User: The target is UPF0336 protein Ndas_5102: MAINPDYLGREYPAPEAYEVTRGKIREFAEAVNDPNPVYTDQASARAAGHPDVVAPPTFPVILGMAGSAQAIADPDLGLDFSRVVHGDQSFRYSRPLHAGDVLSSVTRITAIRALGGNELITLETAAHDADGEHVVTATMMLVARGGEA

The starting nanobody, numbered sequentially like the target, is: QVQLVESGGGLVQAGGSLRLSCAASGFTFSSYSMAWFRRAPGKEREFVAAISSLIEITFYTDSVKGRFTISRDHAKNTVSLQMNSLRPEDTAVYYCAARLFFLNIFSEEYLQYWGQGTRVTVSA

Folding the sequences together gives this model.
Amino acid sequence: MAINPDYLGREYPAPEAYEVTRGKIREFAEAVNDPNPVYTDQASARAAGHPDVVAPPTFPVILGMAGSAQAIADPDLGLDFSRVVHGDQSFRYSRPLHAGDVLSSVTRITAIRALGGNELITLETAAHDADGEHVVTATMMLVARGGEA
Amino acid sequence: QVQLVESGGGLVQAGGSLRLSCAASGFTFSSYSMAWFRRAPGKEREFVAAISSLIEITFYTDSVKGRFTISRDHAKNTVSLQMNSLRPEDTAVYYCAARLFFLNIFSEEYLQYWGQGTRVTVSA
Repeated sequence: MAINPDYLGREYPAPEAYEVTRGKIREFAEAVNDPNPVYTDQASARAAGHPDVVAPPTFPVILGMAGSAQAIADPDLGLDFSRVVHGDQSFRYSRPLHAGDVLSSVTRITAIRALGGNELITLETAAHDADGEHVVTATMMLVARGGEA
Repeated sequence: QVQLVESGGGLVQAGGSLRLSCAASGFTFSSYSMAWFRRAPGKEREFVAAISSLIEITFYTDSVKGRFTISRDHAKNTVSLQMNSLRPEDTAVYYCAARLFFLNIFSEEYLQYWGQGTRVTVSA
């Protein structure tokens, strides 16, 4: 399947704001086996200079995954989800995420490339706080694999 | 300890309905994308349906669209597959599977946890 390059820049706003809770941070830290006390203990986080427990650096993958699901499900984009896998991911922070942050996010297609029978789609999910200030952008690559026998 | 336990399989006539259920324990249910796969006699395990974590977007293989509905119940930590208008070719062992956060849930090699399966037989 060839992705129409006219879809470069297409946006997928999250339908609801996401509240970063202490519970979700703890769940994430446990799921990724990172026992750093700044993720679970308010006193430790405050001693490290944070207003509340801090989210692990990879925590925004949750927002990027949600945005990826929106793009994969978009009938106009026409991806064959059975051939899609996630490739590389990265995160660019303006500041750390903490419990209590309420994030509005928008996912945007920033690159579409063909390589070796596969299509590579770069998605950027930008998250802003309640004041409209940028907090973090998650960048994810989707690989839509070519036809197989 | 992570466990996925399927139930609801059985024998049903073509055109009938079944509802499969998968009870999940040992992990934070809301953080996992959930999928159903099936293995027909003599065939490879294939993707059937999935529901993503967080926003709960659903995906279906073409042969079941409009007939099967995946849903999840966070209060009960279950994912369900409502199967309507069943056909003999839907005969298979159905497996519940899970993966933390990611949408790499459409091929079996990317799933982290699997149930034991529940058998569905659709007679002509």

Expert: All structures and effects on binding here are computed predictions, not measurements.

User: How does the nanobody fare with I to M at position 55 and N to L at position 104? I55 touches target P15, A66 and Q70, and N104 hydrogen-bonds to target H86.

Expert: This design scores below the start, which remains the baseline. It has no reliable placement on the target. Leucine cannot make side-chain hydrogen bonds, which may matter, but either mutation could be responsible.

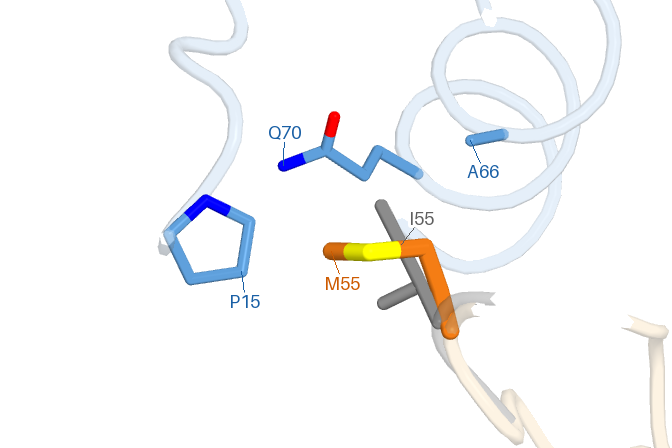
I to M at position 55 near target P15, A66 and Q70, with the old side chain gray, the new orange and the target blue. Here and below, any dashes link polar atoms that lie close in one sampled model; the text counts only contacts that most of the models share.

User: What about I to F at position 55, F to A at 59, F to V at 101 and F to S at 106? Beyond I55's contacts, F59 meets target A69, I72, A73 and F81; F101 meets target F28 and I62; and F106 meets target F81.

Expert: It scores below the baseline, and its pose is uncertain. Removing three aromatic rings plausibly strips away too much hydrophobic packing.

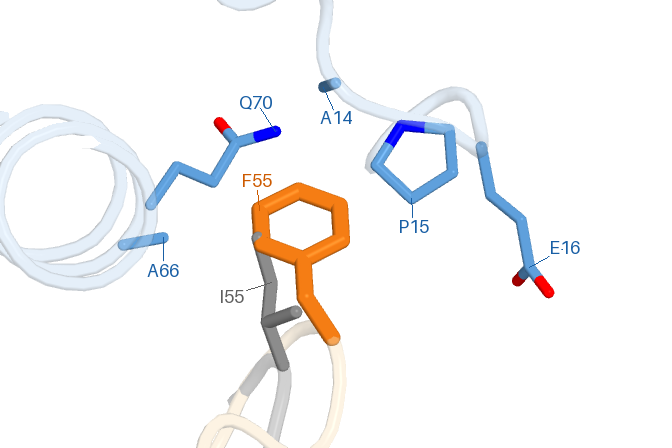
I to F at position 55, with target P15, A66 and Q70.

User: And L to N at position 103 alone? That CDR3 leucine rests against target A69.

Expert: Asparagine scores below leucine. No dependable pose emerges, but the result suggests that this position prefers a nonpolar side chain.

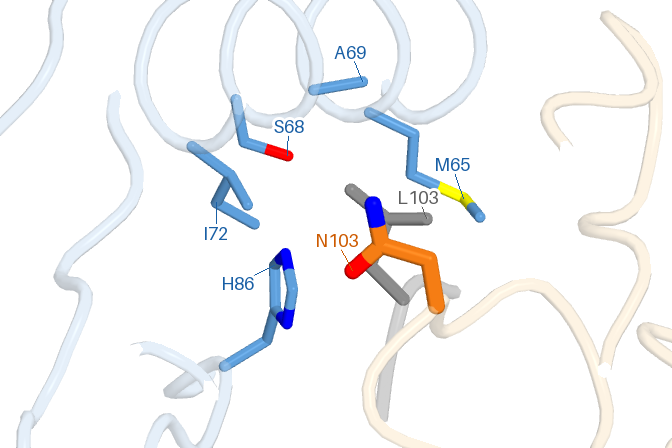
L to N at position 103, with target M65, A69 and H86.

User: Suppose F to Y at both positions 59 and 101, whose rings lie against target residues including A69 and F28, respectively?

Expert: The pair scores below the baseline, with no clear docking arrangement. An added hydroxyl may be costly to bury at either hydrophobic site.

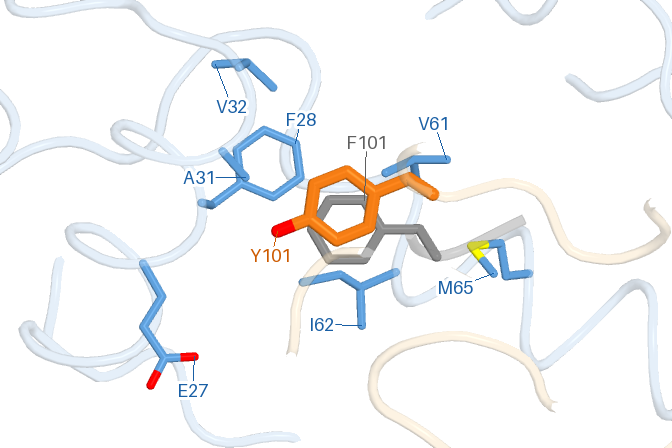
F to Y at position 101, with target F28, V61 and I62.

User: What happens with L to F at position 103 and F to S at 106? The old residues touch target A69 and F81, respectively.

Expert: This design scores above the baseline and replaces it. The pose shifts: F103 lies against target V61, H86 and Q89, while S106 touches target F81 and S82 and hydrogen-bonds to the F81 backbone. Binder L54 also gains a backbone hydrogen bond to target K24. Broader packing and new polar contacts may both help, though neither mutation is isolated.

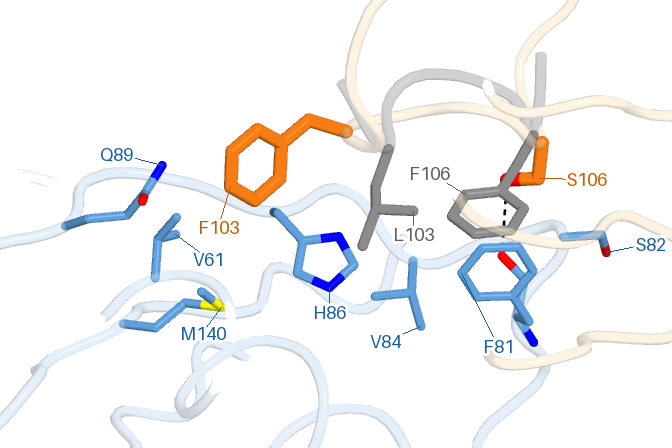
L to F at position 103 and F to S at 106, with target V61, F81, H86 and Q89.

User: Take S to Y at position 30, L to Y at 54, F to D at 59 and F to T at 103. S30 grazes target E27; L54 contacts target K24, E27, F28 and I62; F59 meets target M65, A69 and F81; and F103 sits as just described.

Expert: Together they score far below the baseline, and the binder cannot be placed reliably. Polar replacements for both phenylalanines probably suit the hydrophobic surface poorly, although the tyrosines could contribute.

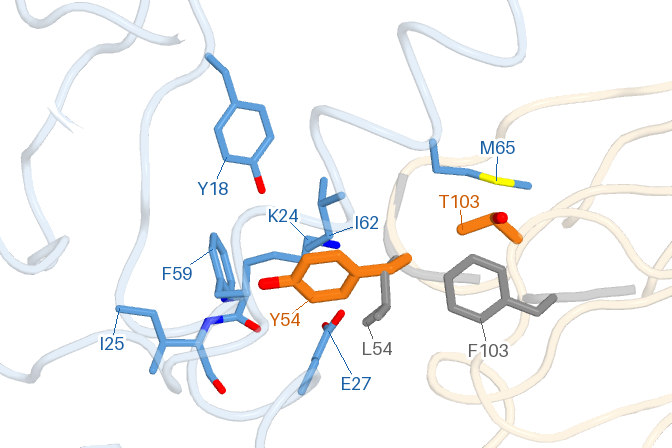
L to Y at position 54 and F to T at 103, with target K24, E27, I62 and M65.

User: How about S to Q at position 107? This CDR3 serine only brushes target R145.

Expert: Glutamine scores above serine and joins the baseline. It hydrogen-bonds to target R145 and the backbone of target S82 and V84, and lies against target V85. Its length apparently brings an amide to partners that serine cannot reach.

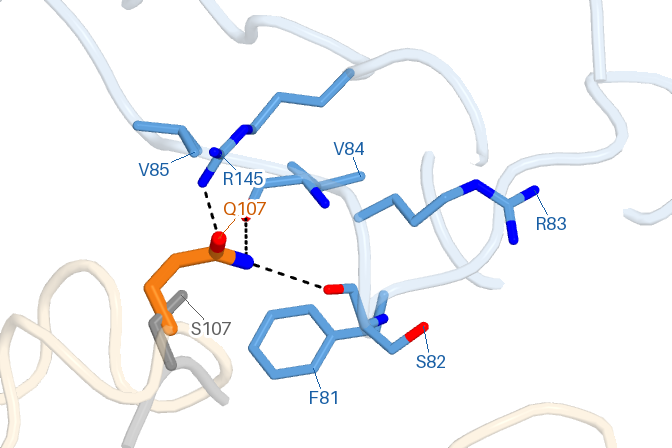
S to Q at position 107, with target S82, V84, V85 and R145.

User: And F to I at position 59 with S to I at 106? F59 touches target A69 and F81, and S106 bonds to the target's F81 backbone.

Expert: The result scores far below the baseline and lacks a trustworthy pose. Isoleucine offers neither a flat ring nor a small hydroxyl-bearing side chain, and either loss could matter.

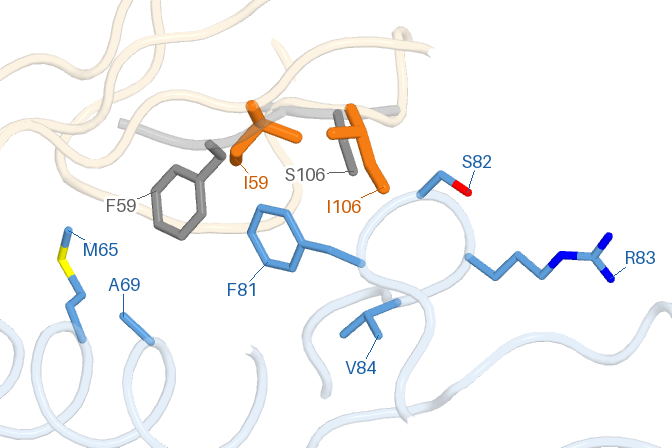
S to I at position 106 and F to I at 59, with target A69, F81 and S82.

User: What of S to H at position 30 and F to L at 101? S30 has no consistent contact, while F101 touches target F28, A31, V32 and V61.

Expert: Scoring above the baseline, this pair carries forward. H30 settles against target E27, while L101 keeps only target A31. The added CDR1 contact may help; the contacts do not show why leucine would.

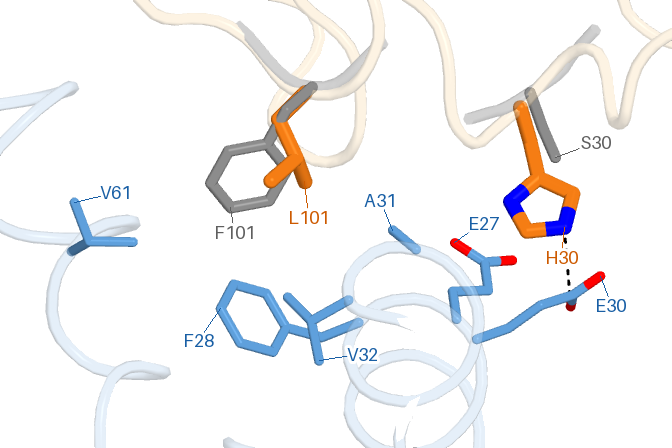
F to L at position 101 and S to H at 30, with target E27, F28 and A31.

User: What does Q to G at position 107 do? Here Q107 bonds to the target's S82 backbone and touches target V85.

Expert: Glycine scores far below the baseline. It makes no lasting contact, and although binder L101 gains target V32, that does not compensate. The glutamine's contacts appear important, and glycine may also loosen the loop.

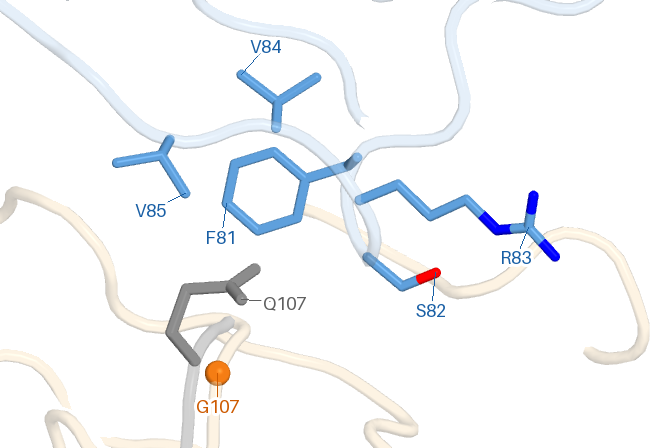
Q to G at position 107, with target S82, V84 and V85.

User: And I to Y at position 55? This CDR2 isoleucine now sits against target I62 and M65.

Expert: That design scores far below the baseline. Y55 reaches target A14, P15, E16 and A66, and the pose shifts. Despite some gains elsewhere, binder H30, S31 and F47 lose contacts with target E27, A31 and S82, respectively. The ring seems too bulky for the earlier arrangement.

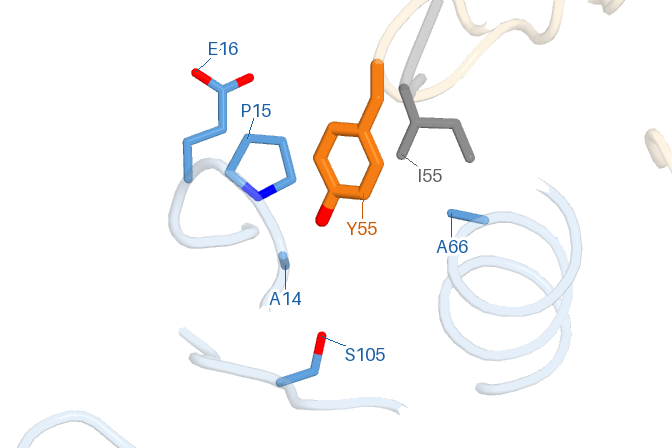
I to Y at position 55, with target A14, P15, E16 and A66.

User: Consider S to A at position 52 with I to V at 55. S52 has no regular partner, and I55 still meets target I62 and M65.

Expert: This scores above the baseline, and both mutations stay. A52 just grazes target M65, V55 keeps target I62, and binder F103 loses a contact with target M65. The contacts do not readily explain the gain.

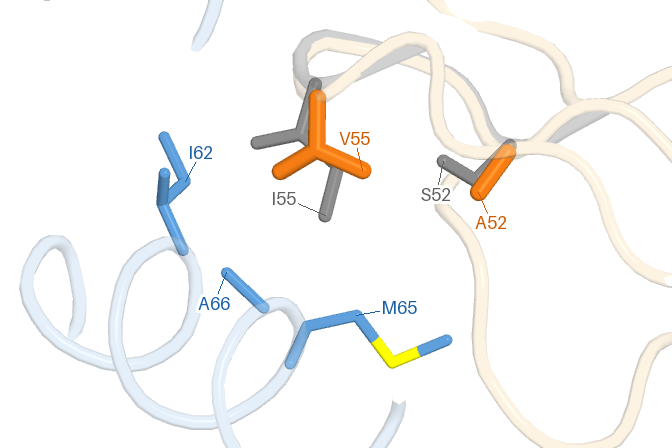
I to V at position 55 and S to A at 52, with target I62, M65 and A66.

User: What about I to V at position 57, L to K at 100, N to D at 104 and Q to E at 112? I57 touches target A66 and A69, L100 skims target A31, N104 touches target V85 and bonds to the target's H86 backbone, and Q112 has no stable contact.

Expert: The combination scores above the baseline and takes its place. V57 and D104 preserve the old contacts, K100 rests more fully on target A31, and E112 stays unengaged. Binder V55 gains target M65 and A66, and binder F59 gains target I72, while Q107 loses a bond to the target's V84 backbone. Closer CDR2 packing may explain the result, but no single mutation can be credited.

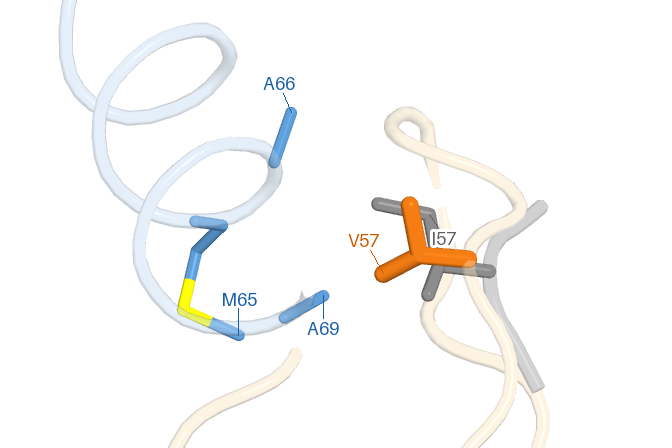
I to V at position 57, with target M65, A66 and A69.

User: How do F to M at position 59 and S to P at 106 fare? F59 covers target M65, A69, I72 and F81, and S106 bonds to the backbone of target F81 and V84.

Expert: They score far below the baseline, leaving the pose unresolved. Proline cannot donate hydrogen bonds and may distort CDR3, while methionine may fill the ring's space poorly.

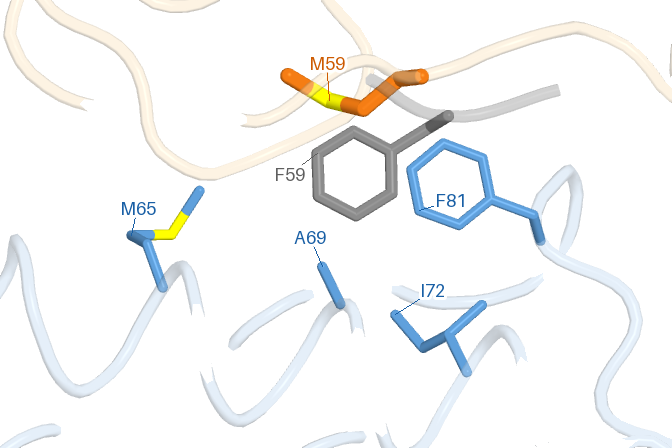
F to M at position 59, with target M65, A69, I72 and F81.

User: And V to A at position 55 with F to Y at 103? V55 touches target I62, M65 and A66; F103 touches target V61, M65, H86, Q89 and M140.

Expert: This pair scores far below the baseline. A55 retains only target I62. Y103 keeps target H86 and Q89, hydrogen-bonding to the latter, but loses the rest, and binder E109 loses its salt bridge to target R145. The new bond seemingly cannot repay the lost hydrophobic packing and charge pairing.

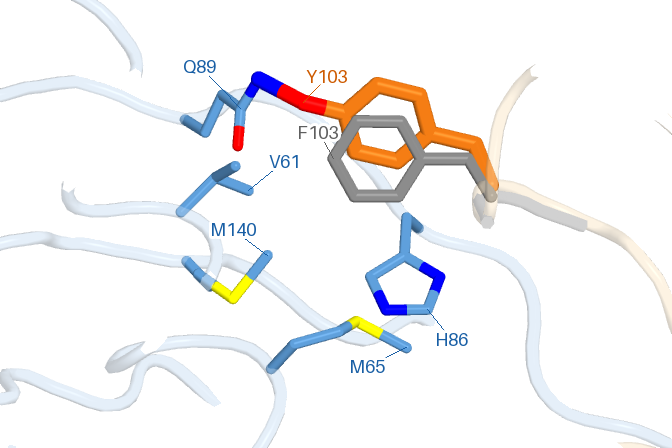
F to Y at position 103, with target V61, M65, Q89 and M140.

User: Suppose H to R at position 30 and F to K at 103? H30 touches target E27 and hydrogen-bonds to target E30, and F103 occupies the site around target V61 and M140.

Expert: It scores far below the baseline, with no credible placement. Putting lysine's charge in a largely nonpolar site is a likely cause, though arginine's effect cannot be separated.

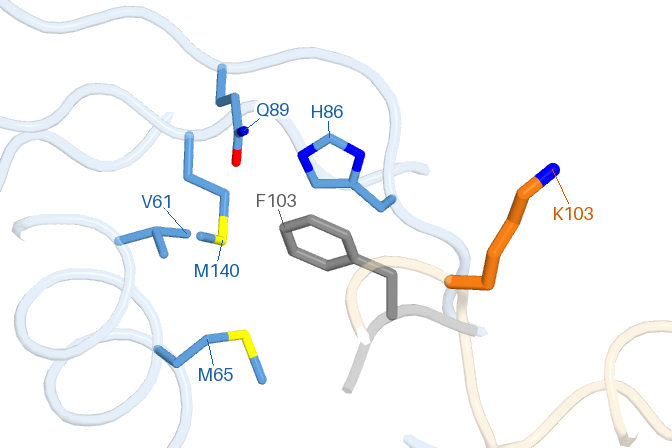
F to K at position 103, with target V61, M65 and M140.

User: What about H to S at position 30 and Q to N at 107? H30 contacts target E27 and E30, while Q107 touches target V85 and bonds to target S82 and R145.

Expert: The design scores below the baseline. S30 and N107 only brush target E27 and R145, respectively. Binder S106 loses its bond to target V84, and binder E109 its salt bridge. Both replacements seem too short to reach the former partners.

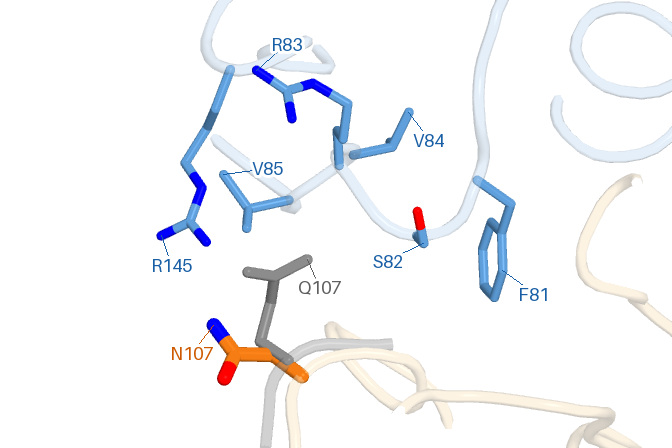
Q to N at position 107, with target S82, V85 and R145.

User: And I to R at position 105 with E to N at 109? I105 lies against target F81, and E109 pairs with target R145.

Expert: These score far below the baseline, and the pose is undetermined. Arginine brings charge to a hydrophobic contact and asparagine cannot form the salt bridge, so either may hurt.

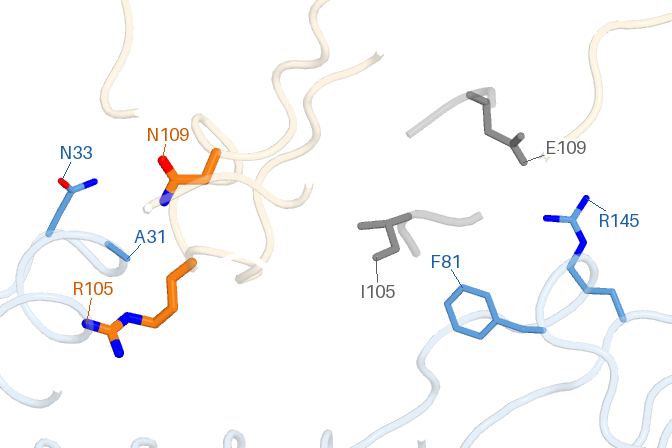
I to R at position 105 and E to N at 109, with target F81 and R145.

User: Which design is best overall, and what does this target want?

Expert: The best is the standing baseline, which scores far above the start and has a confidently predicted interface: QVQLVESGGGLVQAGGSLRLSCAASGFTFHSYSMAWFRRAPGKEREFVAAIASLVEVTFYTDSVKGRFTISRDHAKNTVSLQMNSLRPEDTAVYYCAARKLFFDISQEEYLEYWGQGTRVTVSA

It carries forward H30, A52, V55, V57, K100, L101, F103, D104, S106, Q107 and E112.

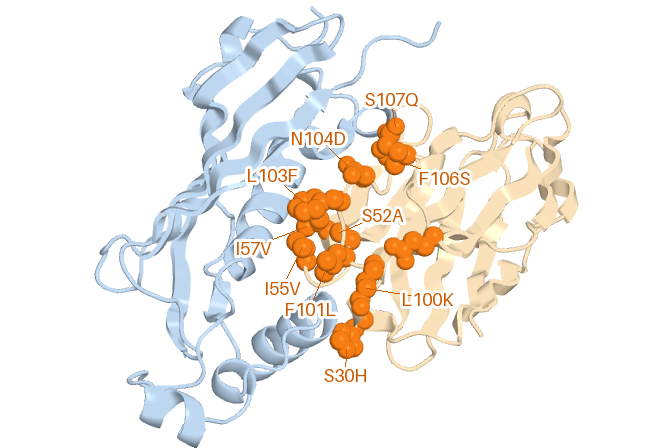
The whole final complex, with the target pale blue, the binder pale orange and side chains that differ from the start as orange spheres.

The predictions favor a hydrophobic center with polar contacts around it. Binder F59 covers target M65, A69, I72 and F81, and binder F103 sits among target V61, M65, H86, Q89 and M140. Every design replacing either ring scores lower, though always alongside other mutations. Valines at binder positions 55 and 57 fit against the target's helical surface, with further packing from binder L54, L101, F102 and I105.

Along target F81 to H86, the favored CDR3 makes hydrogen bonds to the backbone through D104, a small S106 and a long Q107. That glutamine has the clearest support, scoring above both serine and glycine in single mutations. At the edges, binder E109 pairs with target R145, and binder H30 meets target E27 and E30.

The predictions disfavor tyrosine at binder position 55, asparagine at 103 and short side chains at 107. Combined mutations also suggest avoiding other polar or charged groups at 59, 103 and 105, isoleucine or proline at 106, and loss of the negative charge at 109.